Substitutions in a minibinder against a yippee-like protein

The target is Protein yippee-like from Pentapetalae.

Target sequence: MGSVVNLEGKIYSCKHCRTHLALSEDIISKSFHTVNGKAYLFNKVVNISVGVHEEKMMMTGMYTVADIFCVGCGSIVGWRYETAHEKAQKYKEGKSVLQRIKISGPDGSNYGSDADDA

Starting binder sequence: GIPVEKLDKLLKSVSTESESKKPTAKDYAKIIRGMAKDMGFSKKDRRQLARVARKTHRRYYAKGKSLAETLAGIREEIIREN

A model of the two together, with the target as the first chain:
Amino acid sequence: MGSVVNLEGKIYSCKHCRTHLALSEDIISKSFHTVNGKAYLFNKVVNISVGVHEEKMMMTGMYTVADIFCVGCGSIVGWRYETAHEKAQKYKEGKSVLQRIKISGPDGSNYGSDADDA
Amino acid sequence: GIPVEKLDKLLKSVSTESESKKPTAKDYAKIIRGMAKDMGFSKKDRRQLARVARKTHRRYYAKGKSLAETLAGIREEIIREN
């Protein structure tokens, strides 16, 4: 059970199952770089389930984070920052990172450009 | 060599717009190389940055130093090689 939320506007969708995940208007940053390529920080995402909260020393400091998964297919799509210990990183609290390789953009673009770079 | 102003812009971006849940030296260098590519660094300069990033990760970050201390190490090494 579980009706997925249908968004309207400039939609980012799960690359695998096309479930709507976020709106372009909710992007905080398009400039995140991760080991899996570029990622976008969003103010809000939908149609995700939140995994186990873990305290981790991440590259930019100590956080409590949880992986987030697409409800349509179960694919991991990124993570959510629950708490941030560093003052400079507090703006991330409650915000979600979606890996670009896991999503399709509002214009139908696929973010598999890492294959061209690899 | 790499212009210091361009290097400083890159290092600031690494401190604010990069992330990894467990950055190894290889992954740290990959992130920096990718960010440098997006900022228009040449292929030669990206290779230099990646090499220095791996070296400083092993020297500083892997030994418990902060990201800020590690990035300062990159800056010093690049300036010395310029």

All structures and outcomes here are computed predictions, and none has been tested by experiment.

Mutant 1. Binder glutamate 19 changes to isoleucine and aspartate 27 to tyrosine. Glu19, in a loop, packs against target Met58, Thr60 and Trp79, hydrogen-bonds to His33, Met59, Thr60, Tyr63 and Tyr81, and forms a salt bridge with Lys92. Binder Asp27, in helix 2, touches target Val35. Against the parent sequence (the best design so far), the prediction is a large loss in affinity. No reliable complex emerges, probably because isoleucine cannot replace the carboxylate's polar bonds, although Tyr27 may contribute.

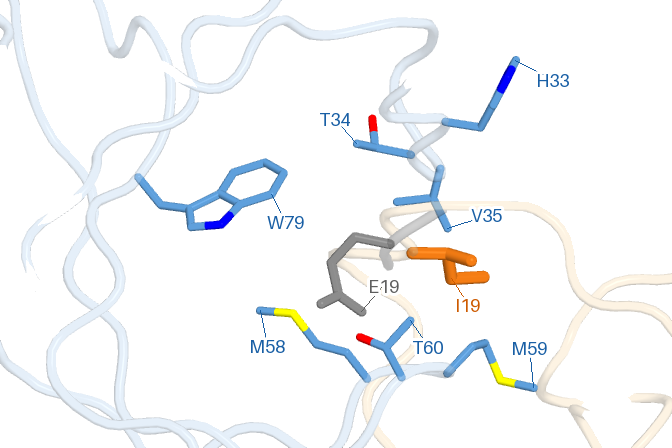
Glutamate 19 to isoleucine near target His33, Met58, Thr60 and Trp79, with the old side chain gray, the new one orange and target residues blue. In every panel, a dashed line is a polar contact in that particular model; some don't hold up in repeat predictions, and the text doesn't count them.

Mutant 2. Binder isoleucine 31 changes to glycine and aspartate 38 to serine, both in helix 2. Ile31 rests on target His33, Thr34 and Val35, while Asp38 hydrogen-bonds to target His33 and pairs with Lys38. In brief, predicted binding is far worse. The binder's placement becomes uncertain. Glycine removes a hydrophobic side chain and can weaken a helix, and serine removes a charge, so either could be responsible.

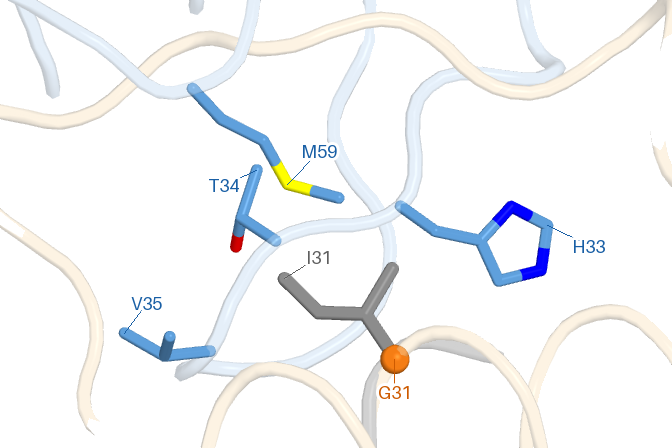
Isoleucine 31 to glycine, overlaid on the parent pose, with target His33, Thr34, Val35 and Met59.

Mutant 3. Binder isoleucine 31, which lies against target residues 33 to 35, changes to leucine, and leucine 67 changes to valine. Leu67, in helix 4, contacts target Met59 and Thr60. This mutant is expected to bind much less avidly than the parent sequence. It has no dependable docked position. Both substitutions preserve hydrophobicity, which suggests that side-chain shape matters at one or both sites.

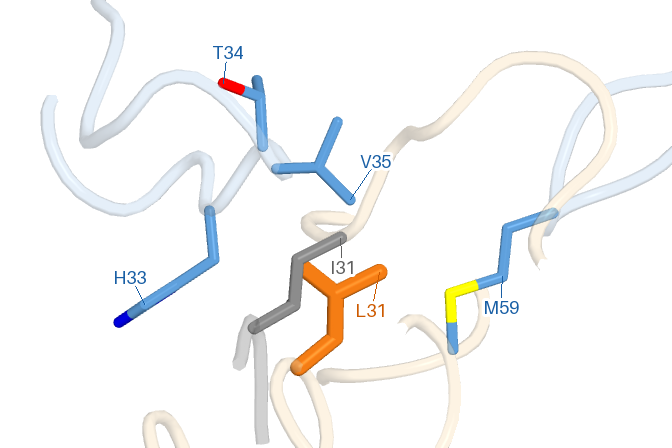
Isoleucine 31 to leucine, with target His33, Thr34, Val35 and Met59.

Mutant 4. Binder lysine 21 changes to aspartate and lysine 30 to tyrosine. Lys21, in the loop, lies against target Lys56 and Met58 and pairs with target Asp67. Lys30, in helix 2, hydrogen-bonds to the target's Val35 backbone. The computed result is a gain in affinity, and both substitutions enter the parent sequence. Asp21 forms a salt bridge with target Lys56, plausibly turning repulsion into attraction, and the Tyr30 ring covers target Val35, Asp114 and Ala115. Binder Ser15 and Thr16 also gain backbone hydrogen bonds to target Gln89 and Lys92, respectively. Neither substitution can be credited alone.

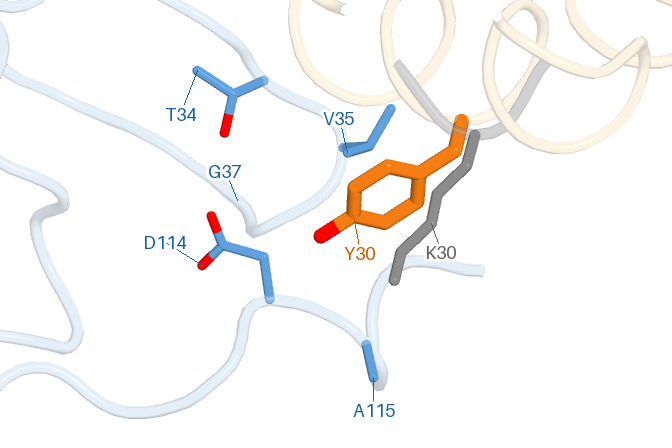
Lysine 30 to tyrosine, with target Val35, Asp114 and Ala115.

Mutant 5. Binder glutamate 19 changes to proline and tyrosine 30 to alanine. Glu19 bonds to target His33, Thr60, Tyr63 and Lys92, and Tyr30 covers target Val35, Asp114 and Ala115. The verdict on predicted binding is much worse, with no trustworthy pose. Proline lacks both a carboxylate and a backbone NH, and alanine gives up the ring's packing, so both sites probably lose interactions.

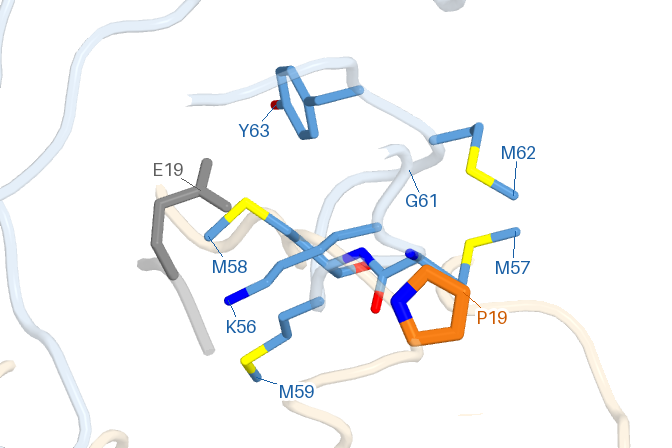
Glutamate 19 to proline, overlaid on the parent pose, with target Met58, Met59 and Tyr63.

Mutant 6. Binder valine 14 changes to aspartate and aspartate 27 to threonine. Val14, in helix 1, only grazes target Met59 and Thr60, and Asp27 touches target Val35. The binder is predicted to hold the target far less tightly than the parent sequence does. No convincing complex forms. The light original contacts do not explain so large an effect, though a charge near target Met59 may be unfavorable.

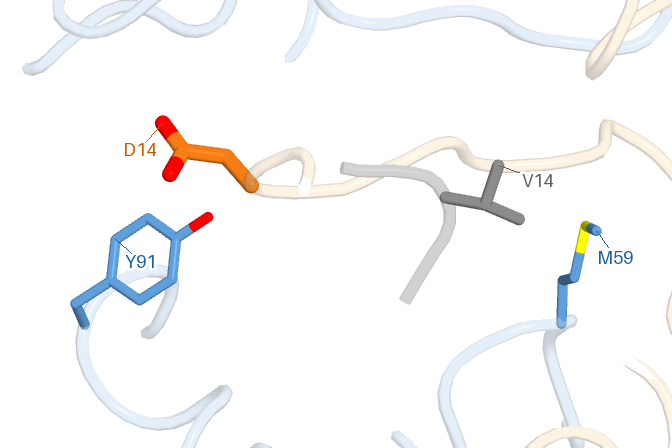
Valine 14 to aspartate, overlaid on the parent pose, with target Met59 and Tyr91.

Mutant 7. Binder lysine 37 changes to glutamate and tyrosine 61 to phenylalanine. Lys37, in helix 2, forms a salt bridge with target Asp117, while Tyr61, in helix 3, brushes target Met58 and Met59. The model predicts a loss in affinity. Glu37 has no stable target contact, Phe61 packs against target Met59, and binder Glu19 loses its packing with target Tyr81. The lost salt bridge or the missing hydroxyl could matter, but the contacts do not settle which.

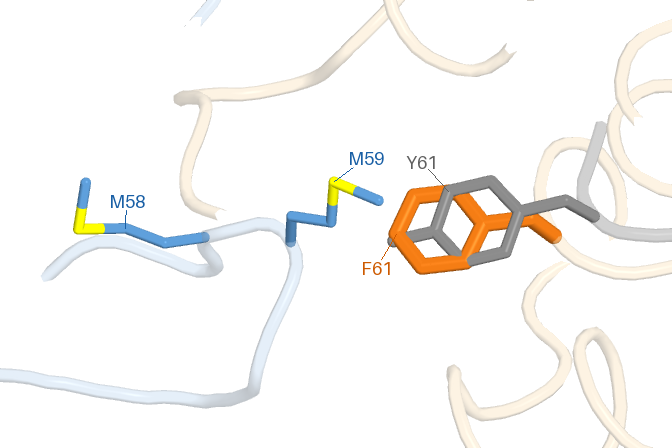
Tyrosine 61 to phenylalanine, with target Met58 and Met59.

Mutant 8. Binder valine 14 changes to histidine and glutamate 17 to asparagine, both in helix 1. Val14 sits at the edge of target Met59 and Thr60. Glu17 lies against target Ser31 and Phe32 and bonds backbone to backbone with His33. Put briefly, modelled binding is far worse. His14 touches target Met59, and Asn17 keeps the Ser31 and His33 contacts and bonds to Ser29, but no longer packs against Phe32. Binder Thr16 loses its bond to target Lys92. These losses may contribute, but seem modest for the outcome.

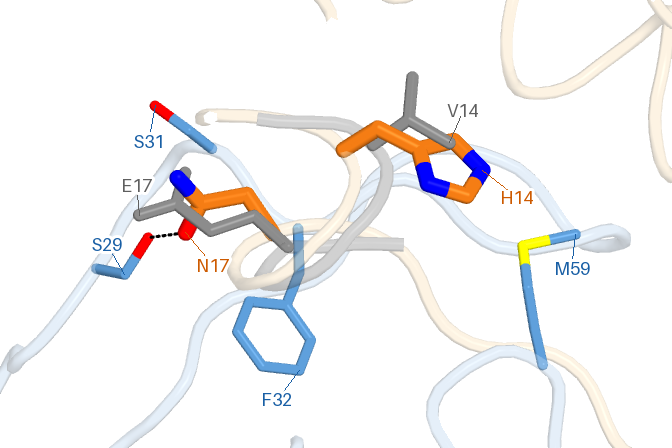
Valine 14 to histidine and glutamate 17 to asparagine, with target Ser29, Ser31, Phe32 and Met59.

Mutant 9. Binder tyrosine 28 changes to asparagine and aspartate 38 to glutamate. Tyr28, in helix 2, packs against target Met59, and Asp38 engages target His33 and Lys38. Much less avid binding is expected than for the parent sequence, and the model cannot place the binder confidently. Asparagine removes an aromatic partner for the methionine, while glutamate keeps the charge but may reach too far.

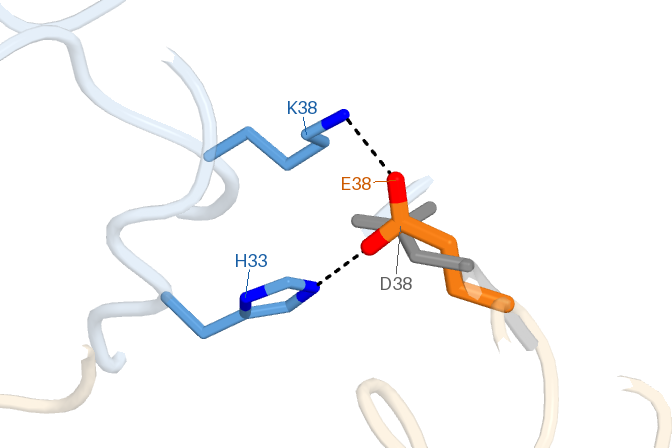
Aspartate 38 to glutamate, with target His33 and Lys38.

Mutant 10. Binder serine 15 changes to leucine and glutamate 17 to arginine. Ser15, in helix 1, makes a backbone hydrogen bond to target Gln89, and Glu17 contacts target Ser31, Phe32 and His33. The calculation gives a large loss in affinity and no reliable pose. Added bulk at both sites and the charge reversal at position 17 may disturb the approach of helix 1.

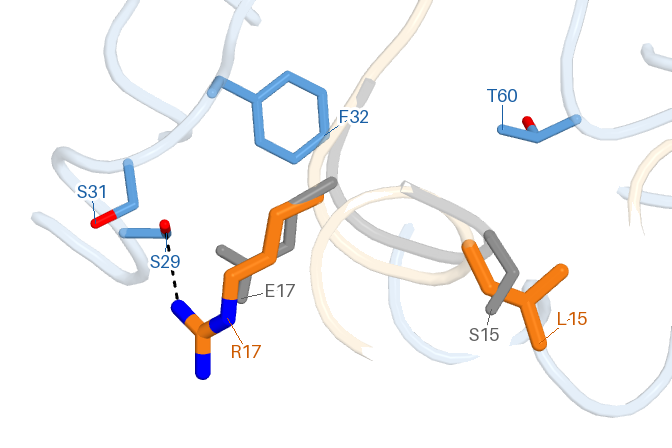
Serine 15 to leucine and glutamate 17 to arginine, with target Ser29, Ser31, Phe32 and Thr60.

Mutant 11. Binder serine 20 changes to alanine and lysine 37 to aspartate. Ser20, in the loop, bonds backbone to backbone with target Met59, and Lys37 pairs with target Asp117. In a word, predicted binding is better, and both substitutions are carried forward. Ala20 keeps the backbone bond, and Asp37 makes no lasting target contact. No new contact explains the gain, although a methyl group may suit the neighboring methionine. The Asp117 salt bridge appears dispensable, which weakens it as an explanation for mutant 7.

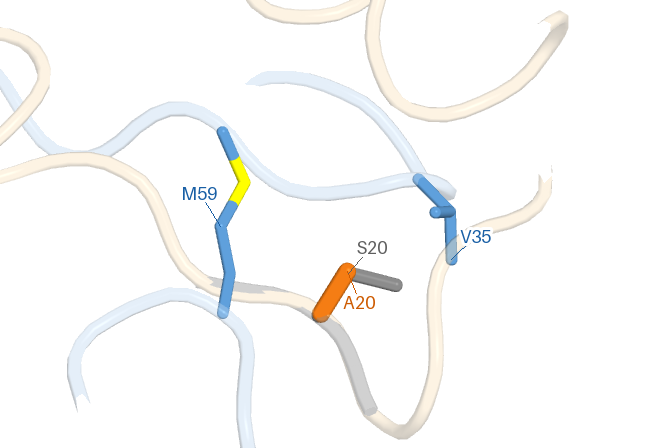
Serine 20 to alanine, with target Val35 and Met59.

Mutant 12. Binder isoleucine 31 changes to alanine and aspartate 38 to glycine. Ile31 now contacts target His33, Thr34 and Met59, and Asp38 holds target His33 and Lys38. This binder is predicted to be far less avid than the parent sequence, and its pose is unresolved. As in mutant 2, trimming both side chains probably releases helix 2 from the target's His33 loop.

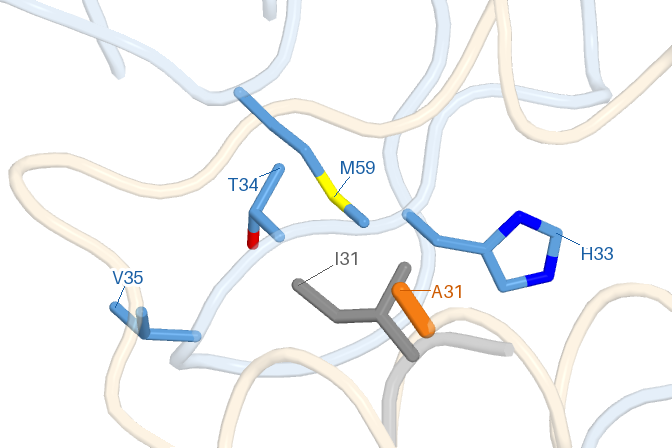
Isoleucine 31 to alanine, with target His33, Thr34, Val35 and Met59.

Mutant 13. Binder glutamate 19 changes to threonine and tyrosine 61 to aspartate. Glu19 maintains its network with target Thr60, Tyr63, Tyr81 and Lys92, while Tyr61 lightly touches target Met58 and Met59. The prediction is a steep loss in affinity, without a credible complex. Threonine is polar but probably too short for that network and has no charge, while Asp61 would bring a charge near the methionines.

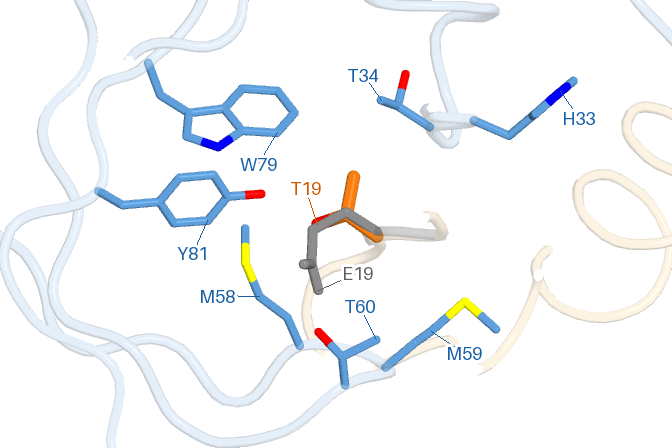
Glutamate 19 to threonine, with target His33, Met58, Thr60, Trp79 and Tyr81.

Mutant 14. Binder tyrosine 61 changes to tryptophan and leucine 67 to alanine. Tyr61 skims target Met58 and Met59, and Leu67 packs against target Met59 and Thr60. In a word, computed binding is better, and both substitutions join the parent sequence. Trp61 spans target Met57, Met58 and Met59, while Ala67 touches only Thr60. Binder Lys22 gains a backbone hydrogen bond with target Met57, and binder Ile32 reaches target Met59. The larger ring and smaller neighbor may together fit the methionines more closely.

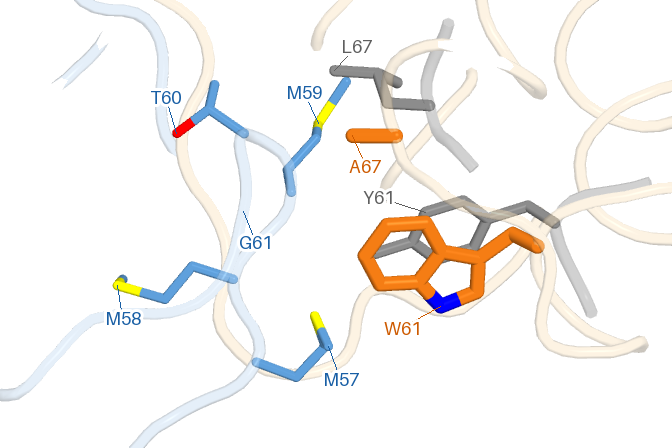
Tyrosine 61 to tryptophan and leucine 67 to alanine, with target Met57, Met58, Met59 and Thr60.

Mutant 15. Binder threonine 16 changes to tyrosine and glutamate 17 to serine. Thr16, in helix 1, makes a backbone hydrogen bond to target Lys92, and Glu17 contacts target Ser29, Ser31, Phe32 and His33. The mutant is expected to bind less avidly than the parent sequence. Tyr16 packs against and bonds to target Tyr91, but Ser17 gives up target Ser29 and Ser31. Binder Ser18 shifts from target Met59 to His33, while binder Ile31 and Asp38 lose their packing with that histidine. This rearrangement may outweigh the new contacts.

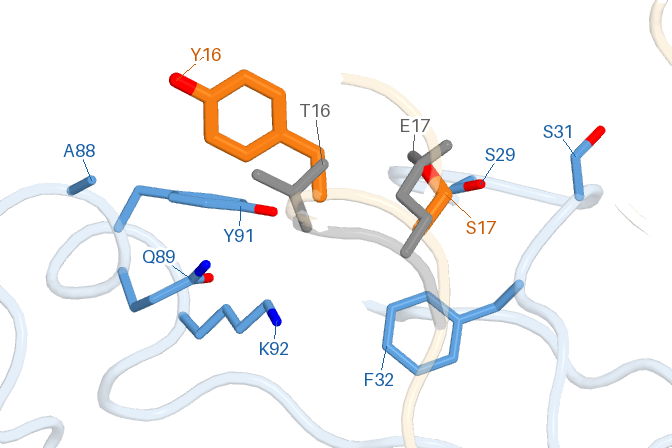
Threonine 16 to tyrosine and glutamate 17 to serine, with target Ser29, Ser31, Phe32, Tyr91 and Lys92.

Mutant 16. Binder glutamate 17 changes to leucine and tyrosine 30 to histidine. Glu17 engages target Ser29, Ser31, Phe32 and His33, and Tyr30 rests on target Val35. The modelled outcome is a large loss in affinity. Leu17 retains only the backbone bond to target His33, and His30 has no consistent target contact. Binder Ile31 again loses target His33. Weaker contacts on both sides of that histidine are a likely cause.

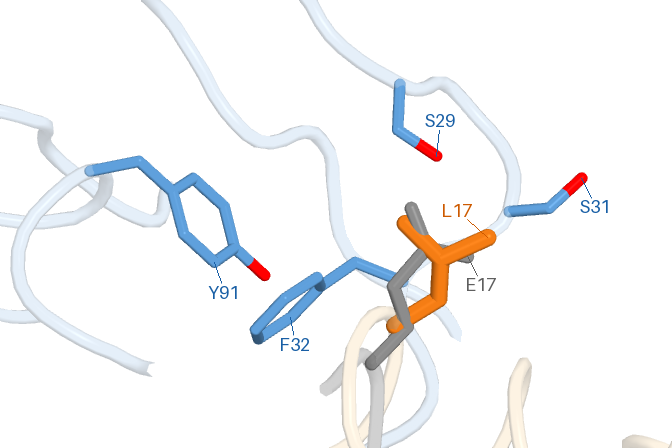
Glutamate 17 to leucine, with target Ser29, Ser31, Phe32 and Tyr91.

Mutant 17. Binder threonine 16 changes to tyrosine and methionine 35 to leucine. Thr16 bonds through its backbone to target Lys92, and Met35, in helix 2, packs against target His33. In short, predicted binding is far worse, and no confident placement is found. Mutant 15 still docks with Tyr16, so branched leucine may fit the histidine less well than flexible methionine, though the two mutants also differ at position 17.

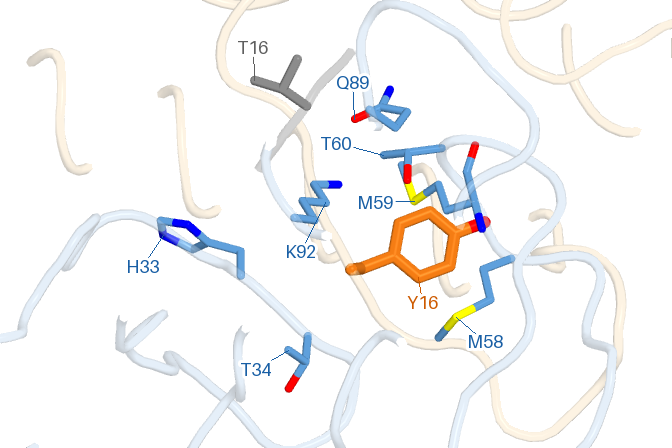
Threonine 16 to tyrosine, overlaid on the parent pose, with target His33, Thr60, Gln89 and Lys92.

Mutant 14 is the best design overall, with a confidently modelled interface and predicted binding far better than that of the starting binder. It carries Ala20, Asp21, Tyr30, Asp37, Trp61 and Ala67.

Final binder sequence: GIPVEKLDKLLKSVSTESEADKPTAKDYAYIIRGMADDMGFSKKDRRQLARVARKTHRRYWAKGKSAAETLAGIREEIIREN

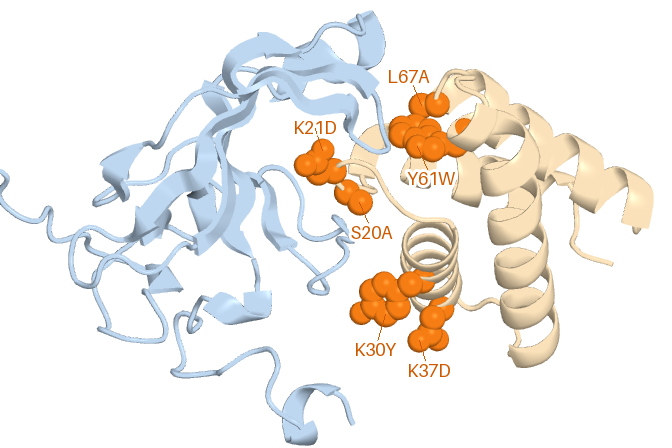
The final complex, with the target pale blue, the binder pale orange and side chains that differ from the start as orange spheres.

The predictions favor a binder that grips both the target's His33 loop and its run of methionines at 57 to 59. Because substitutions come in pairs, each individual preference is an inference. Binder residues 17 to 22 supply backbone hydrogen bonds to both regions. At their center, position 19 favors glutamate, long and charged enough to reach target Thr60, Tyr63, Tyr81 and Lys92. Binder Glu17 is favored beside target Ser29, Ser31 and Phe32, alanine is suitable at 20, and an acid at 21 complements target Lys56.

On binder helix 2, the favored side chains are tyrosine at 30 against target Val35, isoleucine at 31 and methionine at 35 against target His33, and aspartate at 38 for target His33 and Lys38. The target methionines appear to suit broad hydrophobic surfaces, supplied by binder Tyr28, Ile32 and Trp61, with a small Ala67 nearby. The predictions argue against replacing binder Glu17, Glu19, Ile31 or Asp38, even with similar residues where these were tried, and against placing charges at binder positions 14 and 61 beside the methionines.